Q: An aspartate on a strand marks this site on the HTH LytTR-type domain of sensory transduction protein LytR, from Staphylococcus haemolyticus.

The target is: LPIEMNERIYVIRKDDITAVSVNNGITTINTTHRTYQTNEPLNYYEKKLSNNTFIKIHRATIINKTHIDSVEHWFNYTYQVTMTSGDKFQVSRSFMKAFKHEIGL

The starting nanobody, numbered sequentially along its chain, is: QWQLVESGGGLVQAGGSLRLSCTASGRTFSLINMGWYRQTAGNEREWVAFITAGGGTRYADSVKGRFTISRDNAKNTVYLQMNSLKPEDTAVYYCARGVIFDGGLVSYGYWGQGTPVTVSS

Predicted structure:
Amino acid sequence: LPIEMNERIYVIRKDDITAVSVNNGITTINTTHRTYQTNEPLNYYEKKLSNNTFIKIHRATIINKTHIDSVEHWFNYTYQVTMTSGDKFQVSRSFMKAFKHEIGL
Amino acid sequence: QWQLVESGGGLVQAGGSLRLSCTASGRTFSLINMGWYRQTAGNEREWVAFITAGGGTRYADSVKGRFTISRDNAKNTVYLQMNSLKPEDTAVYYCARGVIFDGGLVSYGYWGQGTPVTVSS
Repeated sequence: LPIEMNERIYVIRKDDITAVSVNNGITTINTTHRTYQTNEPLNYYEKKLSNNTFIKIHRATIINKTHIDSVEHWFNYTYQVTMTSGDKFQVSRSFMKAFKHEIGL
Repeated sequence: QWQLVESGGGLVQAGGSLRLSCTASGRTFSLINMGWYRQTAGNEREWVAFITAGGGTRYADSVKGRFTISRDNAKNTVYLQMNSLKPEDTAVYYCARGVIFDGGLVSYGYWGQGTPVTVSS
């Protein structure tokens, strides 16, 4: 996956990507090594990463299910997911059923 | 995606020892939680032990003190050292990667053929 940041192009293995999330128009790509920030929207990465390895857990977040370390109960009958990198993400209520199915919970 | 190959099973007398191995394919082995399960005929698979990416270990009460789980990240391998074996340890043993949930390991992914262990009295 090529990623452009600060006028440099980084080529990142999809297997090293743990999560992609958007906040205030800025897309963050978490990997096993470092984070990257891009201006591409989440749906751009949804298409580039469209396989059974990446799942959407929030309108603004997709994660790599092979990098999930742990899942905890969270507020409002949701889950918080901790990735192998230590990064944490919330599964929103509308994505809970699909997330449970994908993980086998 | 991920392939897991178990080996090291066999026939052993009660009180004996075996060492099981599970070799994984994948670039991120050092980042994943691994566990061992076993299954007897007509029963569901039961969890035996797990080891976290950070090296923390947990064991089922039935094997605690007799079995030791370990990992060698350079070889993409998880081991189960089984000592003081009993006839009730007879089962097909499977390894799996998993997610920690409610203090246990929830396995997702392929279990291969497993490695059979028979403990004779």

How do they meet?

A: All structures and binding effects here are computed, not measured. The binder's CDR3 pairs its backbone with target D69 and V71, while CDR1 reaches target R13, D16, H67, D69 and T84.

Q: What does N33→I do in the binder's CDR1?

A: Predicted binding is reduced, so the start remains the running best. Asparagine hydrogen-bonds to target D69, including its backbone. Isoleucine's side chain cannot, which may explain why this candidate has no reliable placement.

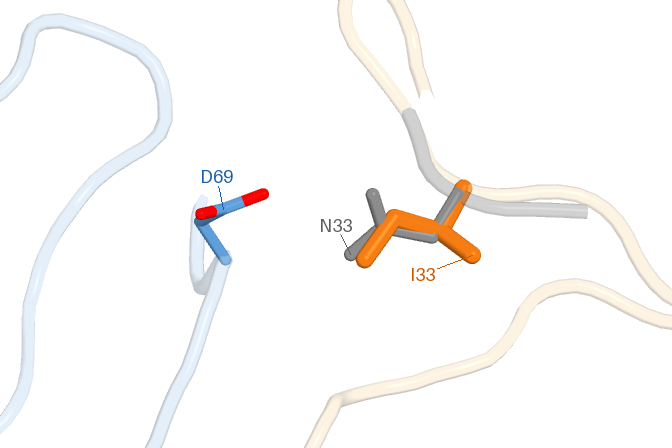
N33→I beside target D69, with the old side chain gray, the new orange and target residues blue. Only one of the repeated predictions is pictured each time, with dashes for its possible hydrogen bonds; a bond that most other predictions lack is treated as absent in the text.

Q: And next door, I32→Q?

A: Predicted binding is essentially unchanged, and the change is dropped. Isoleucine only grazes target T66, whereas glutamine hydrogen-bonds to its backbone. Binder R97 loses its own bond there, suggesting an even trade.

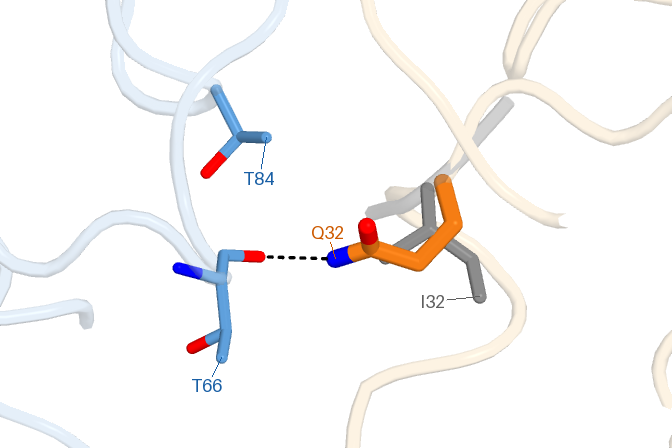
I32→Q with target T66 and T84.

Q: What about A53→G + S107→A, in CDR2 and CDR3?

A: The pair improves predicted binding and becomes the running best. Neither position touches the target consistently, before or after, so the contacts do not explain the gain.

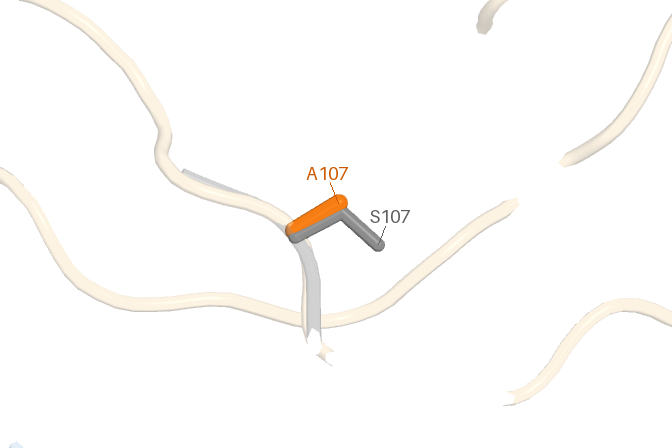
S107→A, with no target residue near enough to draw.

Q: How does R27→H + R97→H fare, in CDR1 and CDR3?

A: Predicted binding is slightly improved, and both are kept. Binder R27 forms a salt bridge with target D16 but crowds the similarly positive R13. Histidine hydrogen-bonds to target D16 and rests against D15. At binder position 97, a bond to the target's T66 backbone becomes a glancing contact. Less charge repulsion may help, though neither change is isolated.

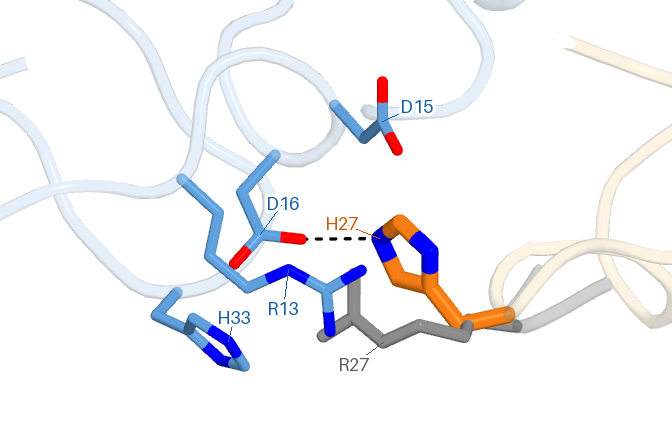
R27→H among target R13, D15, D16 and H33.

Q: What follows from T28→G + I100→R, in the same loops?

A: Predicted binding stays about level, so neither is adopted. Glycine gives up threonine's contact with target H67. Arginine retains isoleucine's backbone bonds to target D69 and V71 and adds a salt bridge to D69, while binder F101 loses target H73. Gains and losses may cancel.

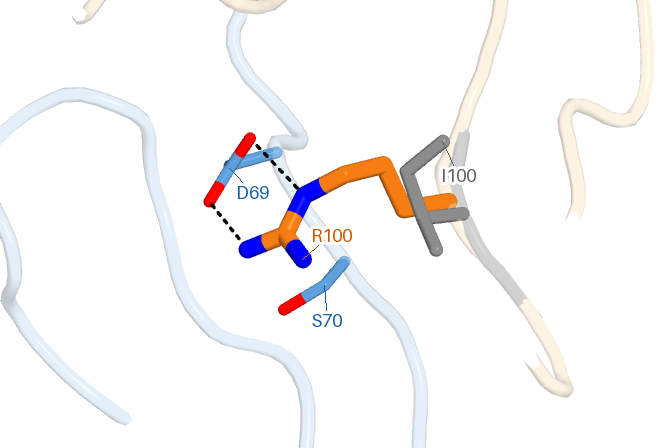
I100→R beside target D69 and S70.

Q: And L31→T in CDR1 + I100→F?

A: Predicted binding is greatly reduced, and the running best stands. Leucine lies against target T84 and isoleucine against target S70, but the candidate has no dependable docking. Lost hydrophobic contact or added aromatic bulk could be responsible.

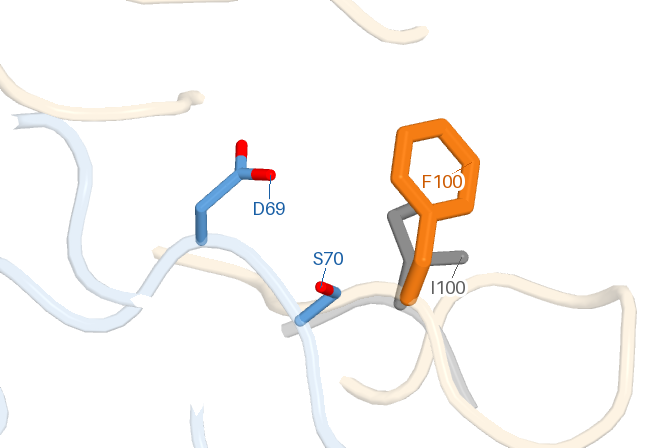
I100→F with target D69 and S70.

Q: What about two tyrosines, N33→Y + I100→Y?

A: They sharply reduce predicted binding and are discarded. Both original residues hydrogen-bond to target D69. Two large rings might crowd that strand, although the modelled complex is too uncertain to show it.

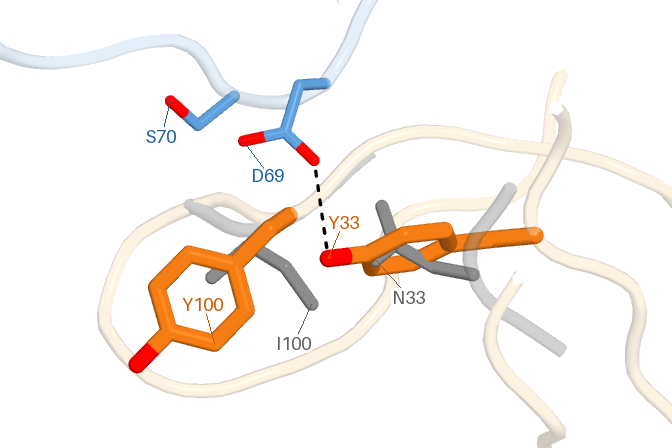
N33→Y + I100→Y near target D69 and S70.

Q: How does I32→Y do?

A: Predicted binding is reduced, so isoleucine stays. Either residue merely brushes target T66, and binder H27 and H97 actually gain contacts. The contacts leave this loss unexplained.

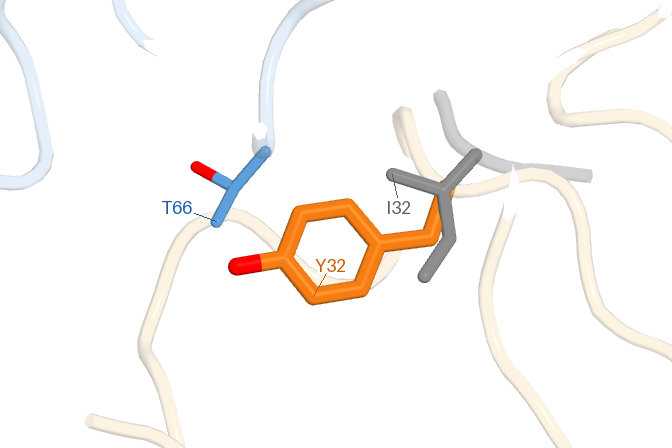
I32→Y beside target T66.

Q: What happens with F101→L + D102→N in CDR3?

A: There is a large reduction in predicted binding, and neither is kept. Phenylalanine nestles among target V71, H73, Y79 and L105, while aspartate only skims H73. The candidate cannot be placed reliably. Leucine may fill that largely hydrophobic patch poorly, but the lost charge could also matter.

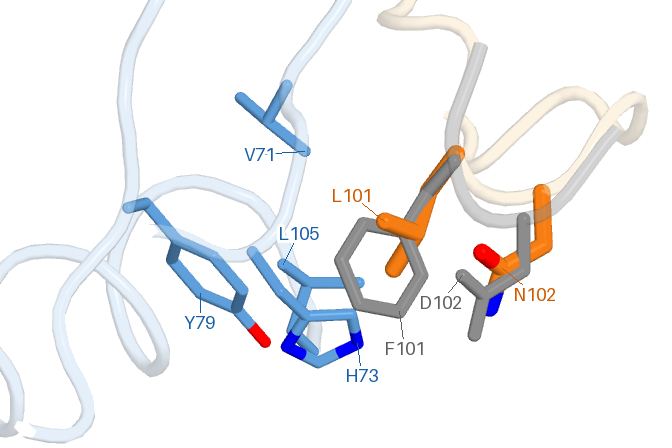
F101→L + D102→N with target V71, H73, Y79 and L105.

Q: And Y108→L, further along CDR3?

A: Predicted binding is improved, making this the running best. Tyrosine touches target K65 and I103 and hydrogen-bonds to the K65 backbone. Leucine keeps only the I103 contact, while binder H97 settles against target T66 and binder V99 against target S70. A smaller hydrophobic side chain may let the loop seat better.

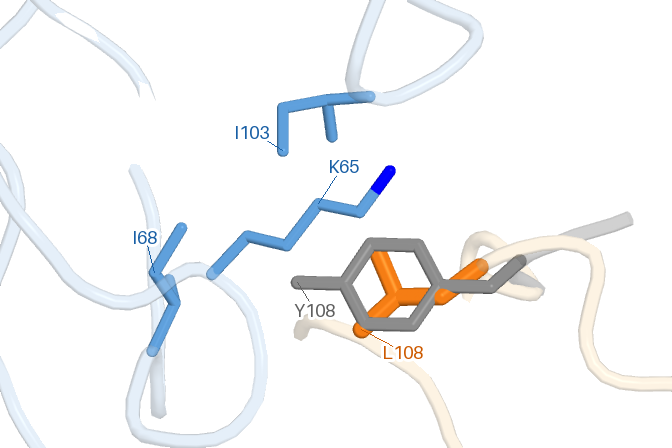
Y108→L among target K65, I68 and I103.

Q: What does I100→R do by itself?

A: It leaves predicted binding about the same and is set aside. The backbone bonds persist and a salt bridge to target D69 appears, but binder L108 loses target I103. An exposed charge pair may offer little over contact with water.

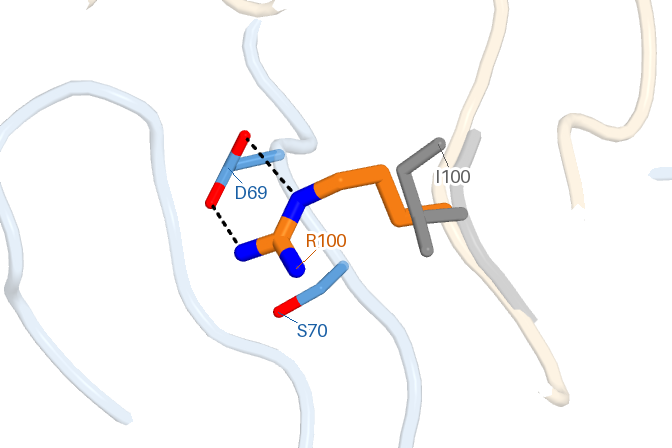
I100→R next to target D69 and S70.

Q: How about H97→S?

A: This reduces predicted binding, so histidine remains. Its ring rests on target T66, whereas serine makes no lasting contact. Binder L31 and L108 also lose their partners, despite new contacts elsewhere. Serine is plausibly too short here.

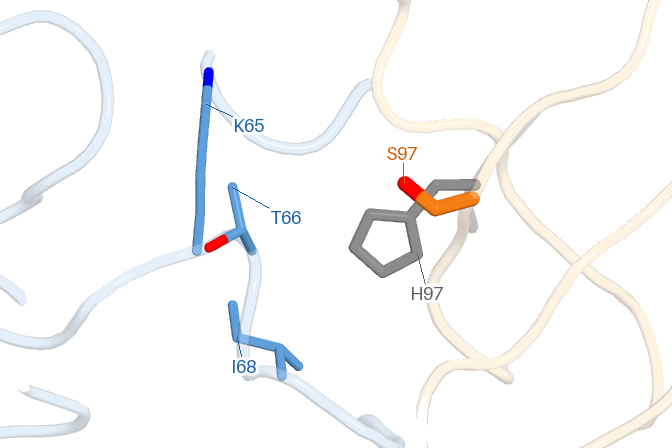
H97→S with target K65, T66 and I68.

Q: What if H97→R + L108→Y restores those starting residues?

A: Predicted binding is greatly reduced, and both reversions are dropped. Arginine adds hydrogen bonds to the backbone of target T66 and I68, and tyrosine to that of K65. However, binder V99 loses target S70 and V71, and binder D102 loses its bond to target H73. The longer side chains may gain their bonds at the expense of the loop's fit along the strand.

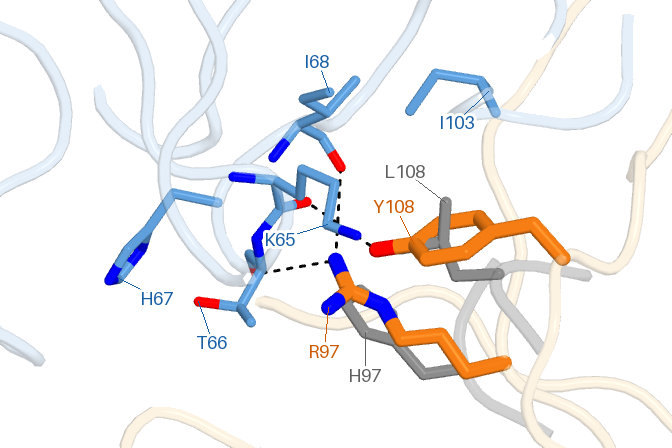
H97→R + L108→Y with target K65, T66, H67, I68 and I103.

Q: And H27→R + H97→R?

A: The arginines reduce predicted binding, so the histidines stay. In the running best, binder H27 hydrogen-bonds to target R13. Arginine instead puts a like charge beside it, while regaining the salt bridge to target D16. Binder R97 recovers its bond to the target's T66 backbone. Repulsion may outweigh those gains, but either change could contribute.

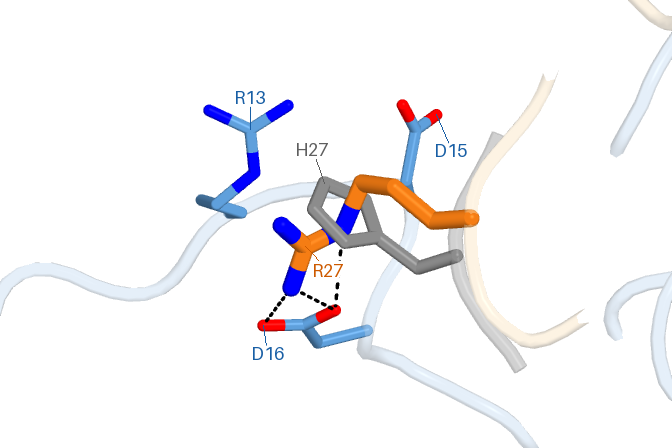
H27→R near target R13, D15 and D16.

Q: What about H27→R + L31→F, both in CDR1?

A: Predicted binding is reduced, and the candidate is passed over. Position 27 leaves target R13 to hydrogen-bond with T66 and H67, so repulsion is a less obvious explanation here. Phenylalanine scarcely meets target T84, where leucine sits closely, perhaps because the rigid ring fits less well.

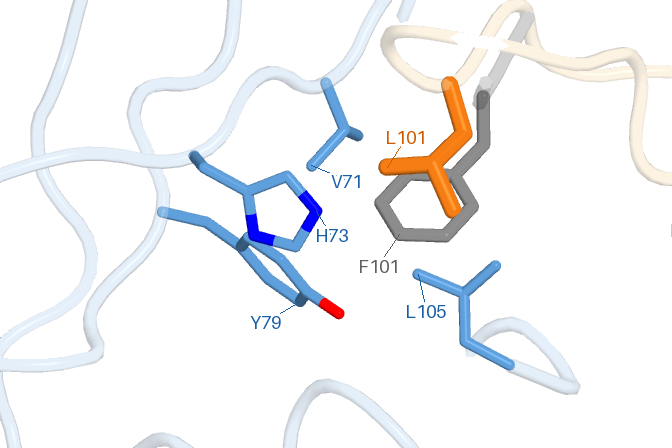
F101→L, from a separate candidate, with target V71, H73, Y79 and L105.

Q: That separate candidate is H97→R + F101→L, which comes just before H27→R + L31→F and starts from the same running best. How does it fare?

A: Predicted binding is greatly reduced, and it is not kept. The running best has histidine against target T66 and phenylalanine in the patch around target Y79, but no trustworthy arrangement emerges with both replaced. This again suggests that the aromatic ring matters, without isolating it.

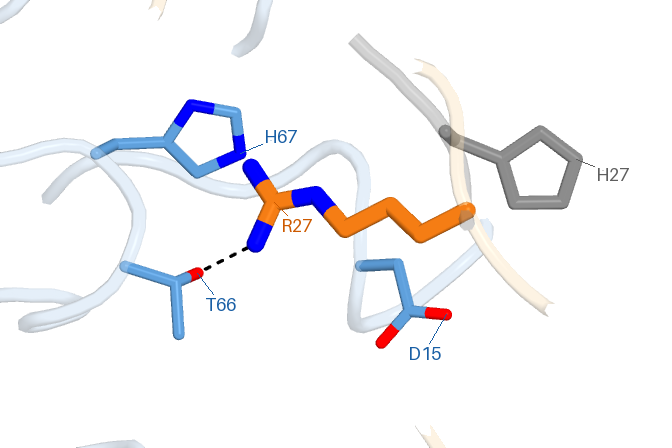
H27→R, from the candidate with L31→F, beside target D15, T66 and H67, with the old binder overlaid on the new pose.

Q: What does F101→V + Y110→A do in CDR3?

A: It reduces predicted binding by a wide margin, leaving the running best in place. Of phenylalanine's target partners, valine reaches only L105. Alanine loses tyrosine's contact with target T66, and binder N33 loses a bond to target D69. Shrinking both rings probably leaves too much surface uncovered.

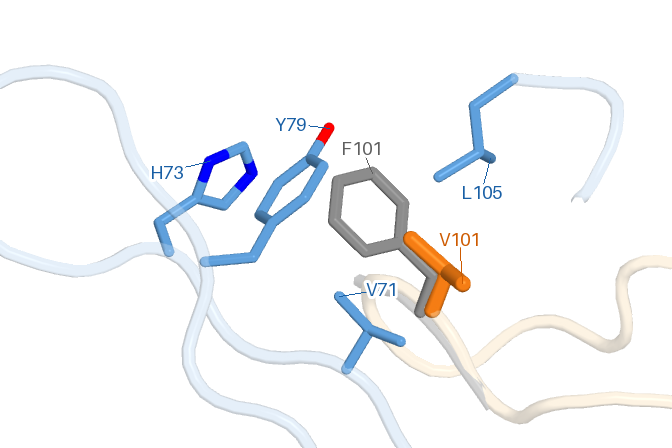
F101→V with target V71, H73, Y79 and L105.

Q: And I32→A in CDR1?

A: Predicted binding is improved, and alanine is kept. Isoleucine's faint touch on target T66 disappears, but binder H27 gains contact with T66 and a hydrogen bond to target H67, while binder V106 reaches target I103. Less bulk may let neighbours settle, consistent with glutamine being neutral and the larger tyrosine unfavorable.

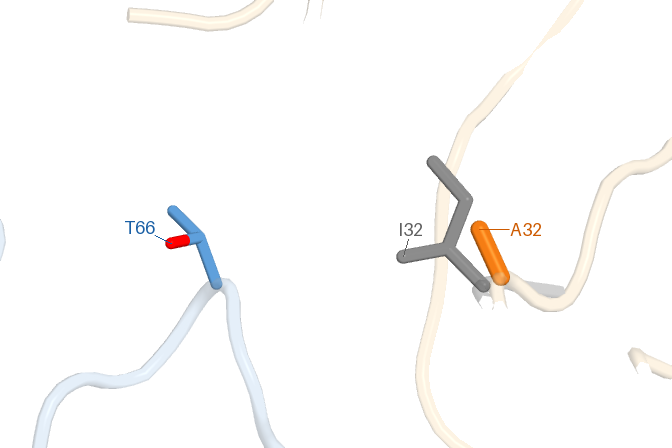
I32→A beside target T66.

Q: Which design is best overall?

A: The one carrying R27→H + I32→A + A53→G + R97→H + S107→A + Y108→L. Its predicted binding is greatly improved over the start, and its interface is modelled with confidence.

Its sequence is: QWQLVESGGGLVQAGGSLRLSCTASGHTFSLANMGWYRQTAGNEREWVAFITGGGGTRYADSVKGRFTISRDNAKNTVYLQMNSLKPEDTAVYYCAHGVIFDGGLVALGYWGQGTPVTVSS

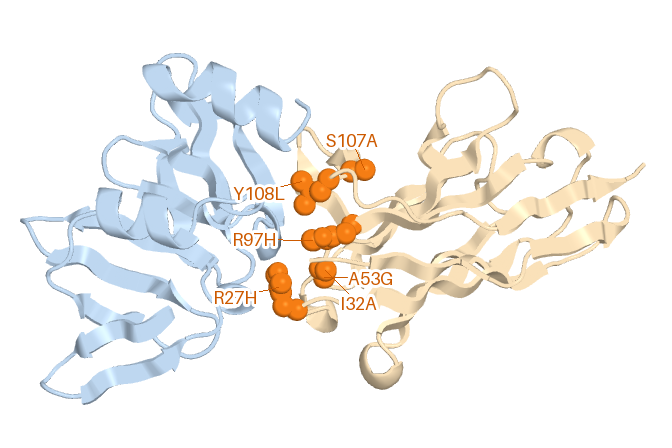
The final complex, with the target pale blue, the binder pale orange and side chains that differ from the start as orange spheres.

Q: What does this target want from a binder?

A: The predictions favor a CDR3 that pairs its backbone with target D69 and V71 through position 100, where isoleucine and arginine serve about equally. Around it, they favor hydrophobic binder residues: V99 along the strand, aromatic F101 among target V71, H73, Y79 and L105, and V106 and L108 against target I103. In CDR1, polar N33 meets target D69 and aliphatic L31 meets target T84.

They also favor a small residue at binder position 32 and histidines at 27 and 97, near target T66, though the evidence for positions 27, 31 and 101 comes only from combined changes. They disfavor isoleucine at 33, tyrosine at 32, serine at 97, and the combinations that shrink F101 or put an aromatic ring at 100. Extra hydrogen bonds or salt bridges do not reliably improve predicted binding, and how closely the loops fit appears to matter more.